The target is the enhanced serine sensitivity protein SseB C-terminal domain-containing protein from Listeria monocytogenes.

Target sequence: FLEEEMLNIKSGEQLSIGLPENVPRLLENNLITYFEKNQKINSAYLLQILRRQRDKSLLLVVDFNGGEDEFQRMVRELEMSITTEDIFEVISLDTDFSKEITEGKTPIYNKQ

Starting nanobody, numbered sequentially along the chain: EVQLVESGGGLVQAGGSLRLSCVASGIINPFLLAAWYRQPPGNERDWVATIAFGDTRYADSVKGRFTVSRDNAKNTLYLQMNSLEPEDTATYYCWDEINGIWGQGTLVTVSS

Computed backbone of the complex, before any changes:
């Protein structure tokens, strides 16, 4: 049962982003294990993108305390630590867009 | 510094081709949700094409002639324009929706 949010997009696309319906336990555990090892990650949200032409795509939104190069290394490390075939994209929680799509949602990870 | 810079515009005869580039700097993982717009002389800015998490869409006036693509390694968004018509004359702008930023624009002039 997805919570969906329709976005008014300047790019001419009607986009639906919400909470994922069924997240494989292995994927979630691998993500949390990675987050616990990377001190630059304060929190993370796992969302699902609903698109016309594709199956489920996952979107990870990360509250990341680092620079652009460090973020790109995190993305590469995440891709290597995840063995799923799911399409998977990562963005930073530092834009109006990313704050809008995560507002009111529970993150999958919070650093203590 | 965060910016988008378009290039590749110029004067071309009808029936010709151009490839526009939009290069991002200071932006984490650019062009996941992005678009090309164009502004004909004396007119409003019109939507041309969108790339949204791997899916592409086009305005009816450019379908089959224009192709949008993304090169992650180069932080670059492309617009391949074929079979150009005088009605395609405009300043072309790239837009990154997630980061909320426009490029400066590049002028395309198509002569008959």
């Amino acid at each position: 049962f997805l919570e969906e949010e329709m976005l008014n997009i300047k790019s001419g696309e009607q986009l639906s982003i919400g909470l994922p319906e069924n997240v494989p336990r292995l994927l979630e555990n691998n993500l949390i294990t990675y987050f616990e090892k990377n001190q630059k990650i304060n929190s993370a949200y796992l969302l699902q993108i609903l698109r016309r032409q594709r199956d489920k795509s996952l979107l990870l939104v990360v509250d990341f305390n680092g620079g652009e190069d460090e973020f790109q290394r995190m993305v590469r490390e995440l891709e290597m630590s995840i063995t799923t075939e799911d399409i998977f994209e990562v963005i930073s929680l530092d834009t109006d867009f990313s704050k809008e799509i995560t507002e009111g949602k529970t993150p999958i990870y919070n650093k203590q | 510094e965060v910016q988008l810079v378009e290039s590749g515009g110029g004067l071309v005869q009808a029936g010709g081709s151009l490839r526009l580039s939009c290069v991002a700097s200071g932006i984490i993982n650019p062009f996941l949700l992005a678009a090309w717009y164009r502004q004909p002389p004396g007119n409003e800015r019109d939507w041309v094409a969108t790339i949204a998490f791997g899916d592409t869409r086009y305005a009816d006036s450019v379908k089959g002639r224009f192709t949008v693509s993304r090169d992650n390694a180069k932080n670059t968004l492309y617009l391949q324009m074929n079979s150009l018509e005088p009605e395609d004359t405009a300043t072309y702008y790239c837009w990154d929706e997630i980061n909320g930023i426009w490029g400066q624009g590049t002028l395309v002039t198509v002569s008959s």

Every structure and binding outcome here comes from computation, and none is measured.

## Design 1: positions 29 and 97

N29W+E97M leaves the nanobody a much weaker predicted binder. In the parent, our best design so far, Asn29 in CDR1 hydrogen-bonds to the backbone of target Val90, and Glu97 in CDR3 rests against target Ile9. The variant has no reliable pose. Tryptophan may be too bulky, but we can't separate the two replacements.

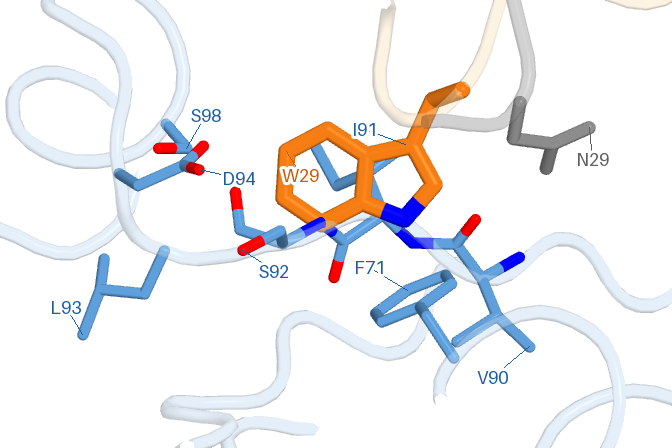
N29W laid onto the parent's pose near target Phe71, Val90 and Ile91, with the old side chain gray, the new one orange and target residues blue. These views use one predicted model apiece and draw its polar contacts as dashes; the text follows the consensus of the predictions, so the two can differ.

## Design 2: positions 29 and 57

N29S+R57E is worth a look, because it improves predicted binding. The smaller Ser29 keeps the hydrogen bond to target Val90, and binder Ile28 now reaches target Ser92. In CDR2, Arg57 forms a salt bridge with target Glu13 but sits near target Arg52. Glu57 removes that repulsion, only to face a like charge in Glu13, so charge offers no simple explanation. We carry both replacements forward.

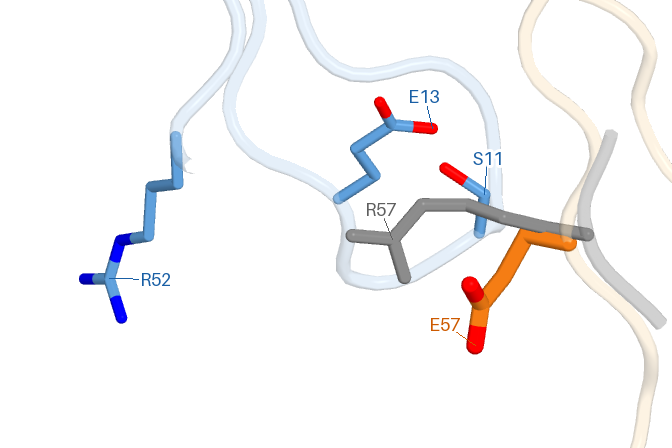
R57E beside target Ser11, Glu13 and Arg52.

## Design 3: position 33

With the parent as the baseline, L33E sharply lowers predicted affinity. Leu33 in CDR1 nestles among target Ile9, Leu15 and Phe97, and with glutamate there, no convincing complex emerges. The likely reason is the cost of pulling a charge out of water and into a hydrophobic patch.

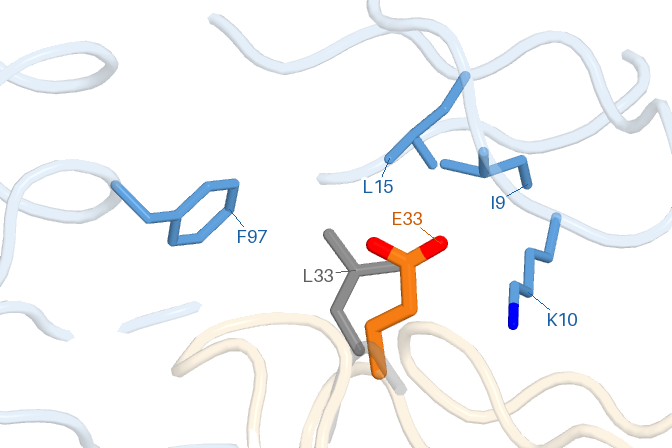
L33E with target Ile9, Leu15 and Phe97.

## Design 4: positions 34 and 53

Once A34Y+F53Y is made, the modelled interaction is badly undermined. Binder Ala34 only grazes target Ile9, while Phe53 in CDR2 lies against target Leu15 and Ile49, its backbone hydrogen-bonded to target Arg51. The variant can't be placed reliably. Either tyrosine could be crowding the interface.

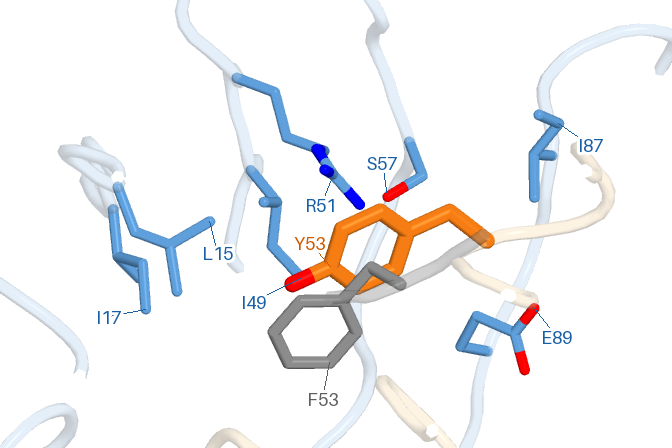
F53Y near target Leu15, Ile49 and Arg51.

## Design 5: position 52

A52T is a loss for predicted binding. Ala52 in CDR2 just brushes target Arg51. Threonine adds a hydrogen bond to target Glu13 and leans on target Leu15 and Arg51, and further contacts appear elsewhere. None of this explains the loss, so notice that a busier interface needn't be a better one.

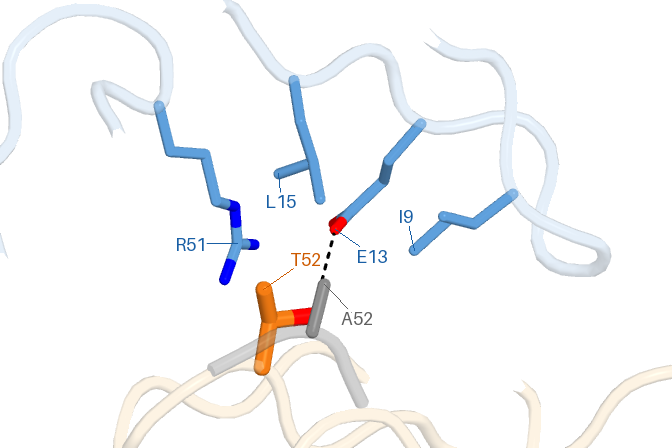
A52T with target Glu13, Leu15 and Arg51.

## Design 6: positions 52 and 97

A52W+E97W leaves us with a weaker predicted binder. Trp52 spreads across target Glu13, Leu15, Arg51 and Arg52, and Trp97 meets target Ile9 as the glutamate does. Binder Ile28, meanwhile, loses target Ser92. Both larger residues at 52 accompany a loss, which suggests that small suits it, though Trp97 may contribute here.

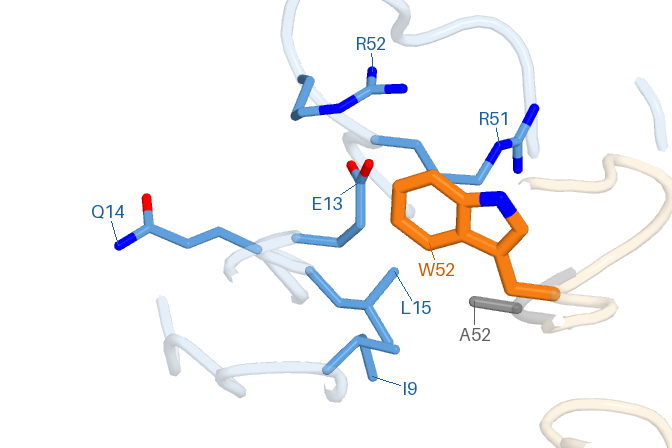
A52W with target Glu13, Leu15, Arg51 and Arg52.

## Design 7: positions 98 and 99

I98L+N99S is worth a look, because it severely impairs predicted binding. Ile98 in CDR3 contacts target Ile91 and Phe97, with a backbone hydrogen bond to target Thr95. Leucine keeps the hydrophobic contacts but loses that bond, and Ser99 gives up asparagine's faint touch on Thr95. Together they may unsettle the loop.

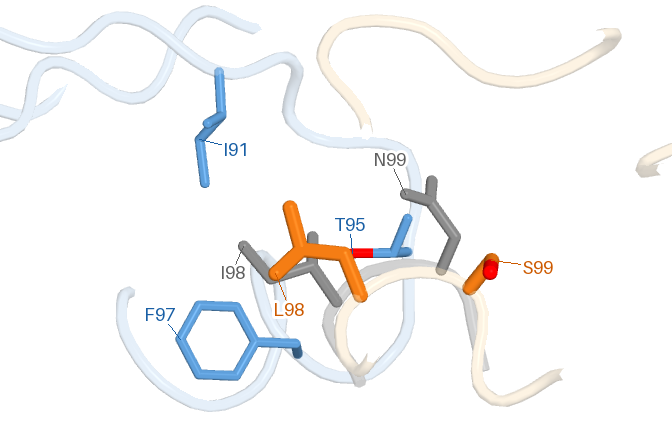
I98L+N99S beside target Ile91, Thr95 and Phe97.

## Design 8: position 32

Relative to the parent, L32A raises predicted affinity. Alanine still touches target Glu89, as leucine does, but CDR1 settles differently. The backbones of binder Gly26 and Ile27 now hydrogen-bond to target Glu68, and Ser29 meets target Phe71, trading its bond to target Val90 for one to the backbone of target Ser92.

There are costs: binder Leu33 leaves target Phe97, and binder Ile98 loses its bond to target Thr95. Still, removing bulk seems to let the loop seat better, and this becomes the parent.

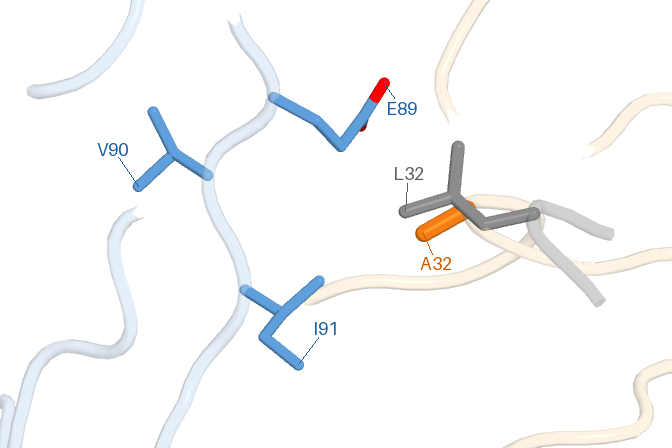
L32A beside target Glu89, Val90 and Ile91.

## Design 9: positions 32 and 50

Once A32D+T50S is made, the predicted interaction is greatly weakened. Asp32 puts a negative charge beside target Glu89, where alanine sits comfortably, and binder Ser29 loses target Ile91 and Ser92. Binder position 50 skims target Ser11 before and after. Repulsion is a plausible cause, though this pair doesn't isolate it.

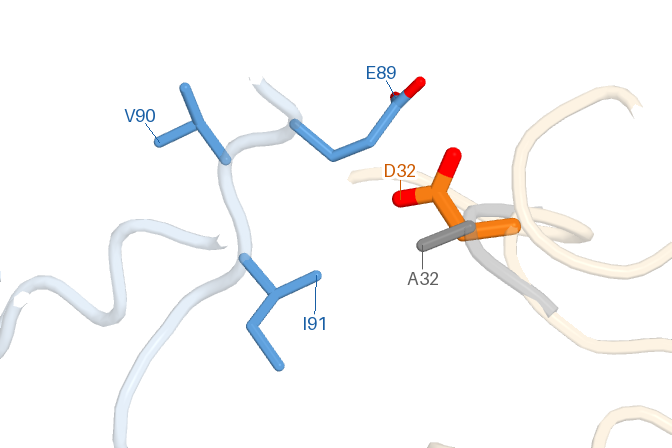
A32D beside target Glu89, Val90 and Ile91.

## Design 10: positions 53 and 98

F53Y+I98F is a large loss for predicted binding. In the current parent, Phe53 is surrounded by target Leu15, Ile49, Leu59, Glu89 and Phe97, while Ile98 lies on target Ile91, Thr95 and Phe97. With both enlarged, we get no trustworthy pose, perhaps because these hydrophobic sites have little spare room.

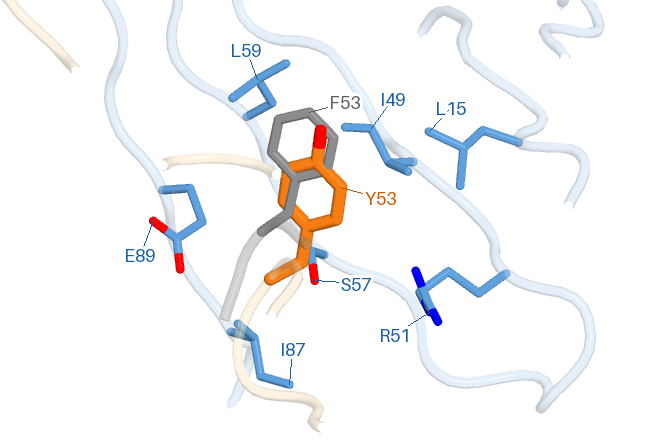
F53Y with target Leu15, Ile49, Leu59 and Glu89.

## Design 11: positions 29 and 53

S29G+F53I leaves a far weaker predicted binder. Glycine removes the side chain that Ser29 sets against target Phe71, Ile91 and Ser92. Isoleucine keeps binder position 53 hydrophobic but lacks the ring's reach. The model can't settle on a complex, and either replacement could be responsible.

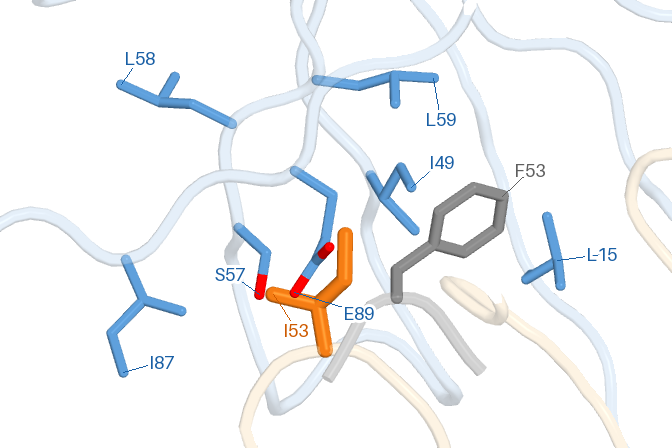
F53I with target Leu15, Ile49 and Leu59.

## Design 12: positions 55 and 100

D55E+G100E is worth a look, because it strengthens predicted binding. Asp55 in CDR2 forms a salt bridge with target Arg51. The longer glutamate drops that bridge but lies along Arg51 and reaches target Ile87, and binder Phe53 regains a backbone hydrogen bond to Arg51. In CDR3, Gly100 has no lasting contact, and Glu100 lands near the like charge of target Asp96. The CDR2 contacts are the more obvious explanation, but neither replacement is tried alone. Both go into the new parent.

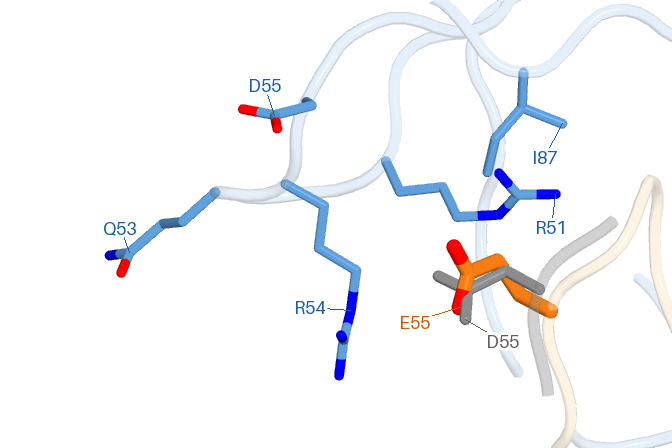
D55E near target Arg51, Arg54 and Ile87.

## Design 13: positions 50 and 98

Taking that parent as the baseline, T50S+I98V lowers predicted affinity. Each replacement removes one carbon. Ser50 still grazes target Ser11 but no longer Ile9, and Val98 keeps isoleucine's contacts with target Thr95 and Phe97. The fit may be looser, though the contacts reveal little.

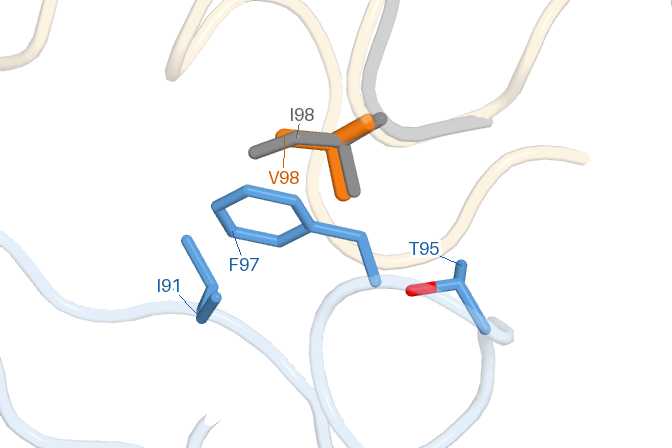
I98V with target Ile91, Thr95 and Phe97.

## Design 14: positions 27 and 98

Once I27L+I98F is made, the computed interaction is strongly undermined. Leu27 preserves the backbone hydrogen bond to target Glu68. Phe98 keeps target Phe97 but loses Thr95, and binder Phe53 lets go of target Arg51 and Phe97. The new ring may be disturbing a surface that CDR2 and CDR3 share, though we can't exclude an effect of Leu27.

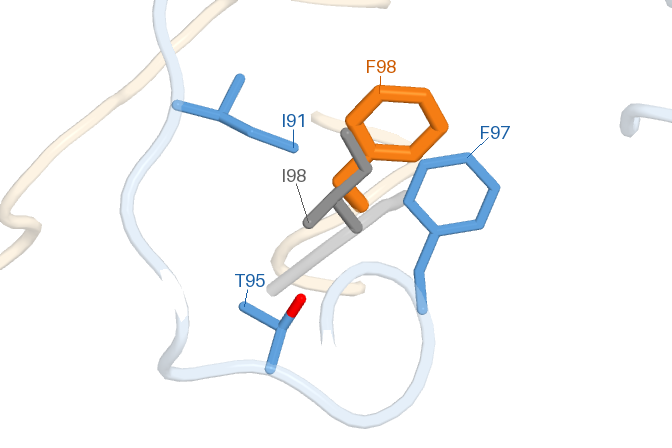
I98F with target Ile91, Thr95 and Phe97.

## Design 15: positions 29 and 53

S29Y+F53I is a major loss for predicted binding, and no dependable pose is found. Tyrosine brings a large ring to where Ser29 tucks against target Phe71 and Ile91, and binder Phe53 gives up its ring at target Leu15, Ile49 and Leu59. Since F53I fares badly with glycine at 29 too, it is a suspect, but it is never tried alone.

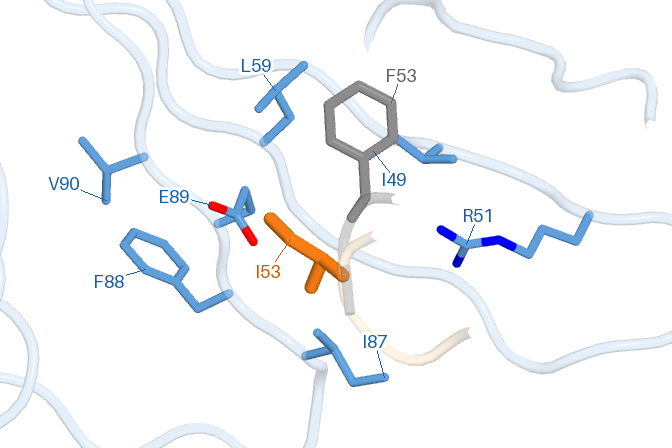
F53I laid onto the parent's pose near target Ile49, Leu59 and Glu89.

## Design 16: position 98

I98H leaves the nanobody a far weaker predicted binder. Histidine touches target Thr95 and Phe97 just as isoleucine does, while binder Phe53 loses its backbone bond to target Arg51. This single replacement shows that position 98 itself matters. A flat, polar ring probably suits this surface less well than a branched hydrocarbon.

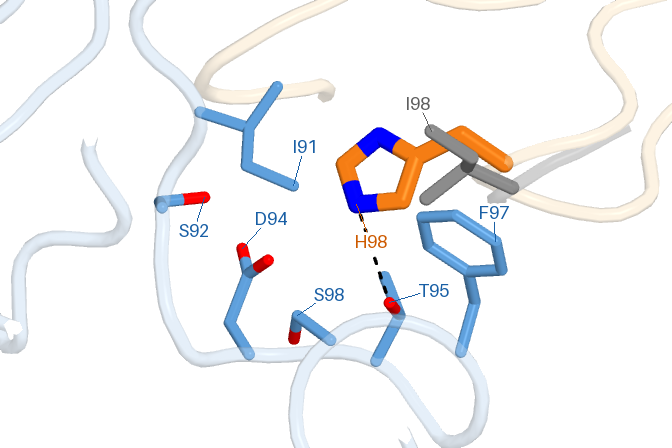
I98H with target Ile91, Thr95 and Phe97.

## Design 17: position 53

F53Y is worth a look, because on its own it greatly impairs predicted binding. Tyrosine retains target Leu15, Ile49, Leu59 and Glu89, but loses target Phe97 and the backbone bond to Arg51. The only addition is a hydroxyl, which probably finds neither room nor a good partner here. That could also account for much of the loss in designs 4 and 10.

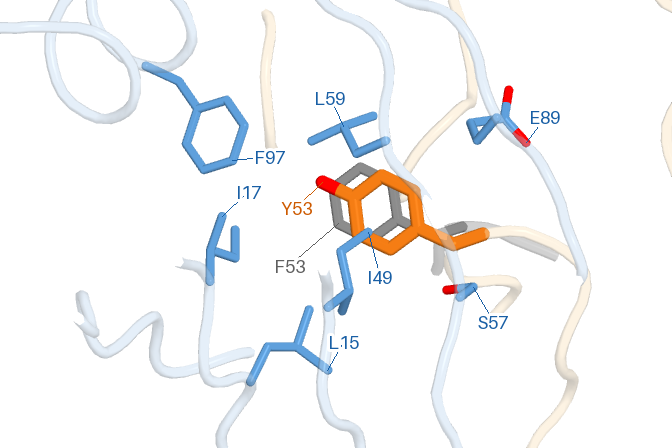
F53Y with target Leu15, Ile49, Leu59 and Phe97.

## Design 18: positions 53 and 98

Against the parent, F53G+I98L steeply lowers predicted affinity. Glycine takes away the ring that fills the site around target Leu15, Ile49 and Leu59, and leucine reshapes the side chain facing target Thr95 and Phe97. No credible complex remains, plausibly because both hydrophobic anchors are disturbed at once.

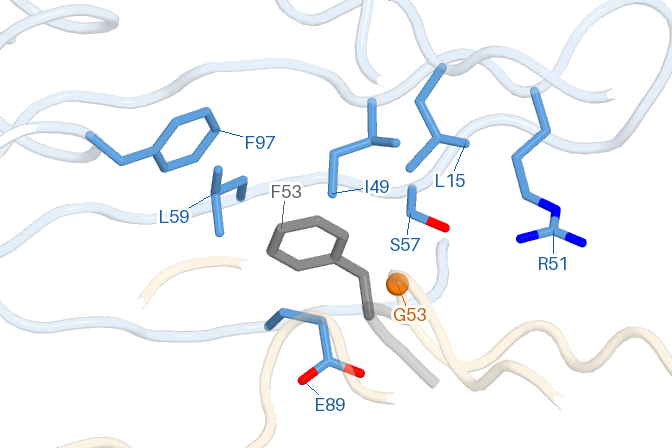
F53G with target Leu15, Ile49, Leu59 and Phe97.

## What this target wants

The best design overall is design 12. It carries N29S+L32A+D55E+R57E+G100E, has a confidently modelled interface and is predicted to bind far better than the starting nanobody.

Its sequence: EVQLVESGGGLVQAGGSLRLSCVASGIISPFALAAWYRQPPGNERDWVATIAFGETEYADSVKGRFTVSRDNAKNTLYLQMNSLEPEDTATYYCWDEINEIWGQGTLVTVSS

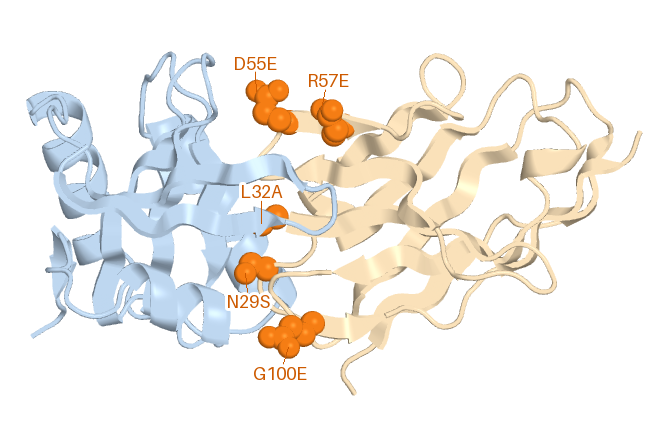
The whole final complex, with the target pale blue, the binder pale orange and the side chains that differ from the start as orange spheres.

The predictions favor keeping the binder's hydrophobic anchors: Phe53 among target Leu15, Ile49, Leu59 and Phe97, Ile98 on target Thr95 and Phe97, and Leu33 on target Ile9. Every design that changes one of them does worse, and single replacements warn against tyrosine at 53, histidine at 98 and glutamate at 33.

Around these anchors, they favor small binder side chains. Alanine at 32 appears to let the CDR1 backbone reach target Glu68, with Ile28 and Ser29 against target Phe71 and Ser92. Alanine also suits 52, where larger residues add contacts without benefit. The binder's glutamates at 55, 57 and 100 belong to favored pairs of replacements, so their individual value is uncertain.

Finally, the predictions favor avoiding polar groups at the anchors and, more tentatively, bulk at binder position 29 or a negative charge at 32, next to target Glu89.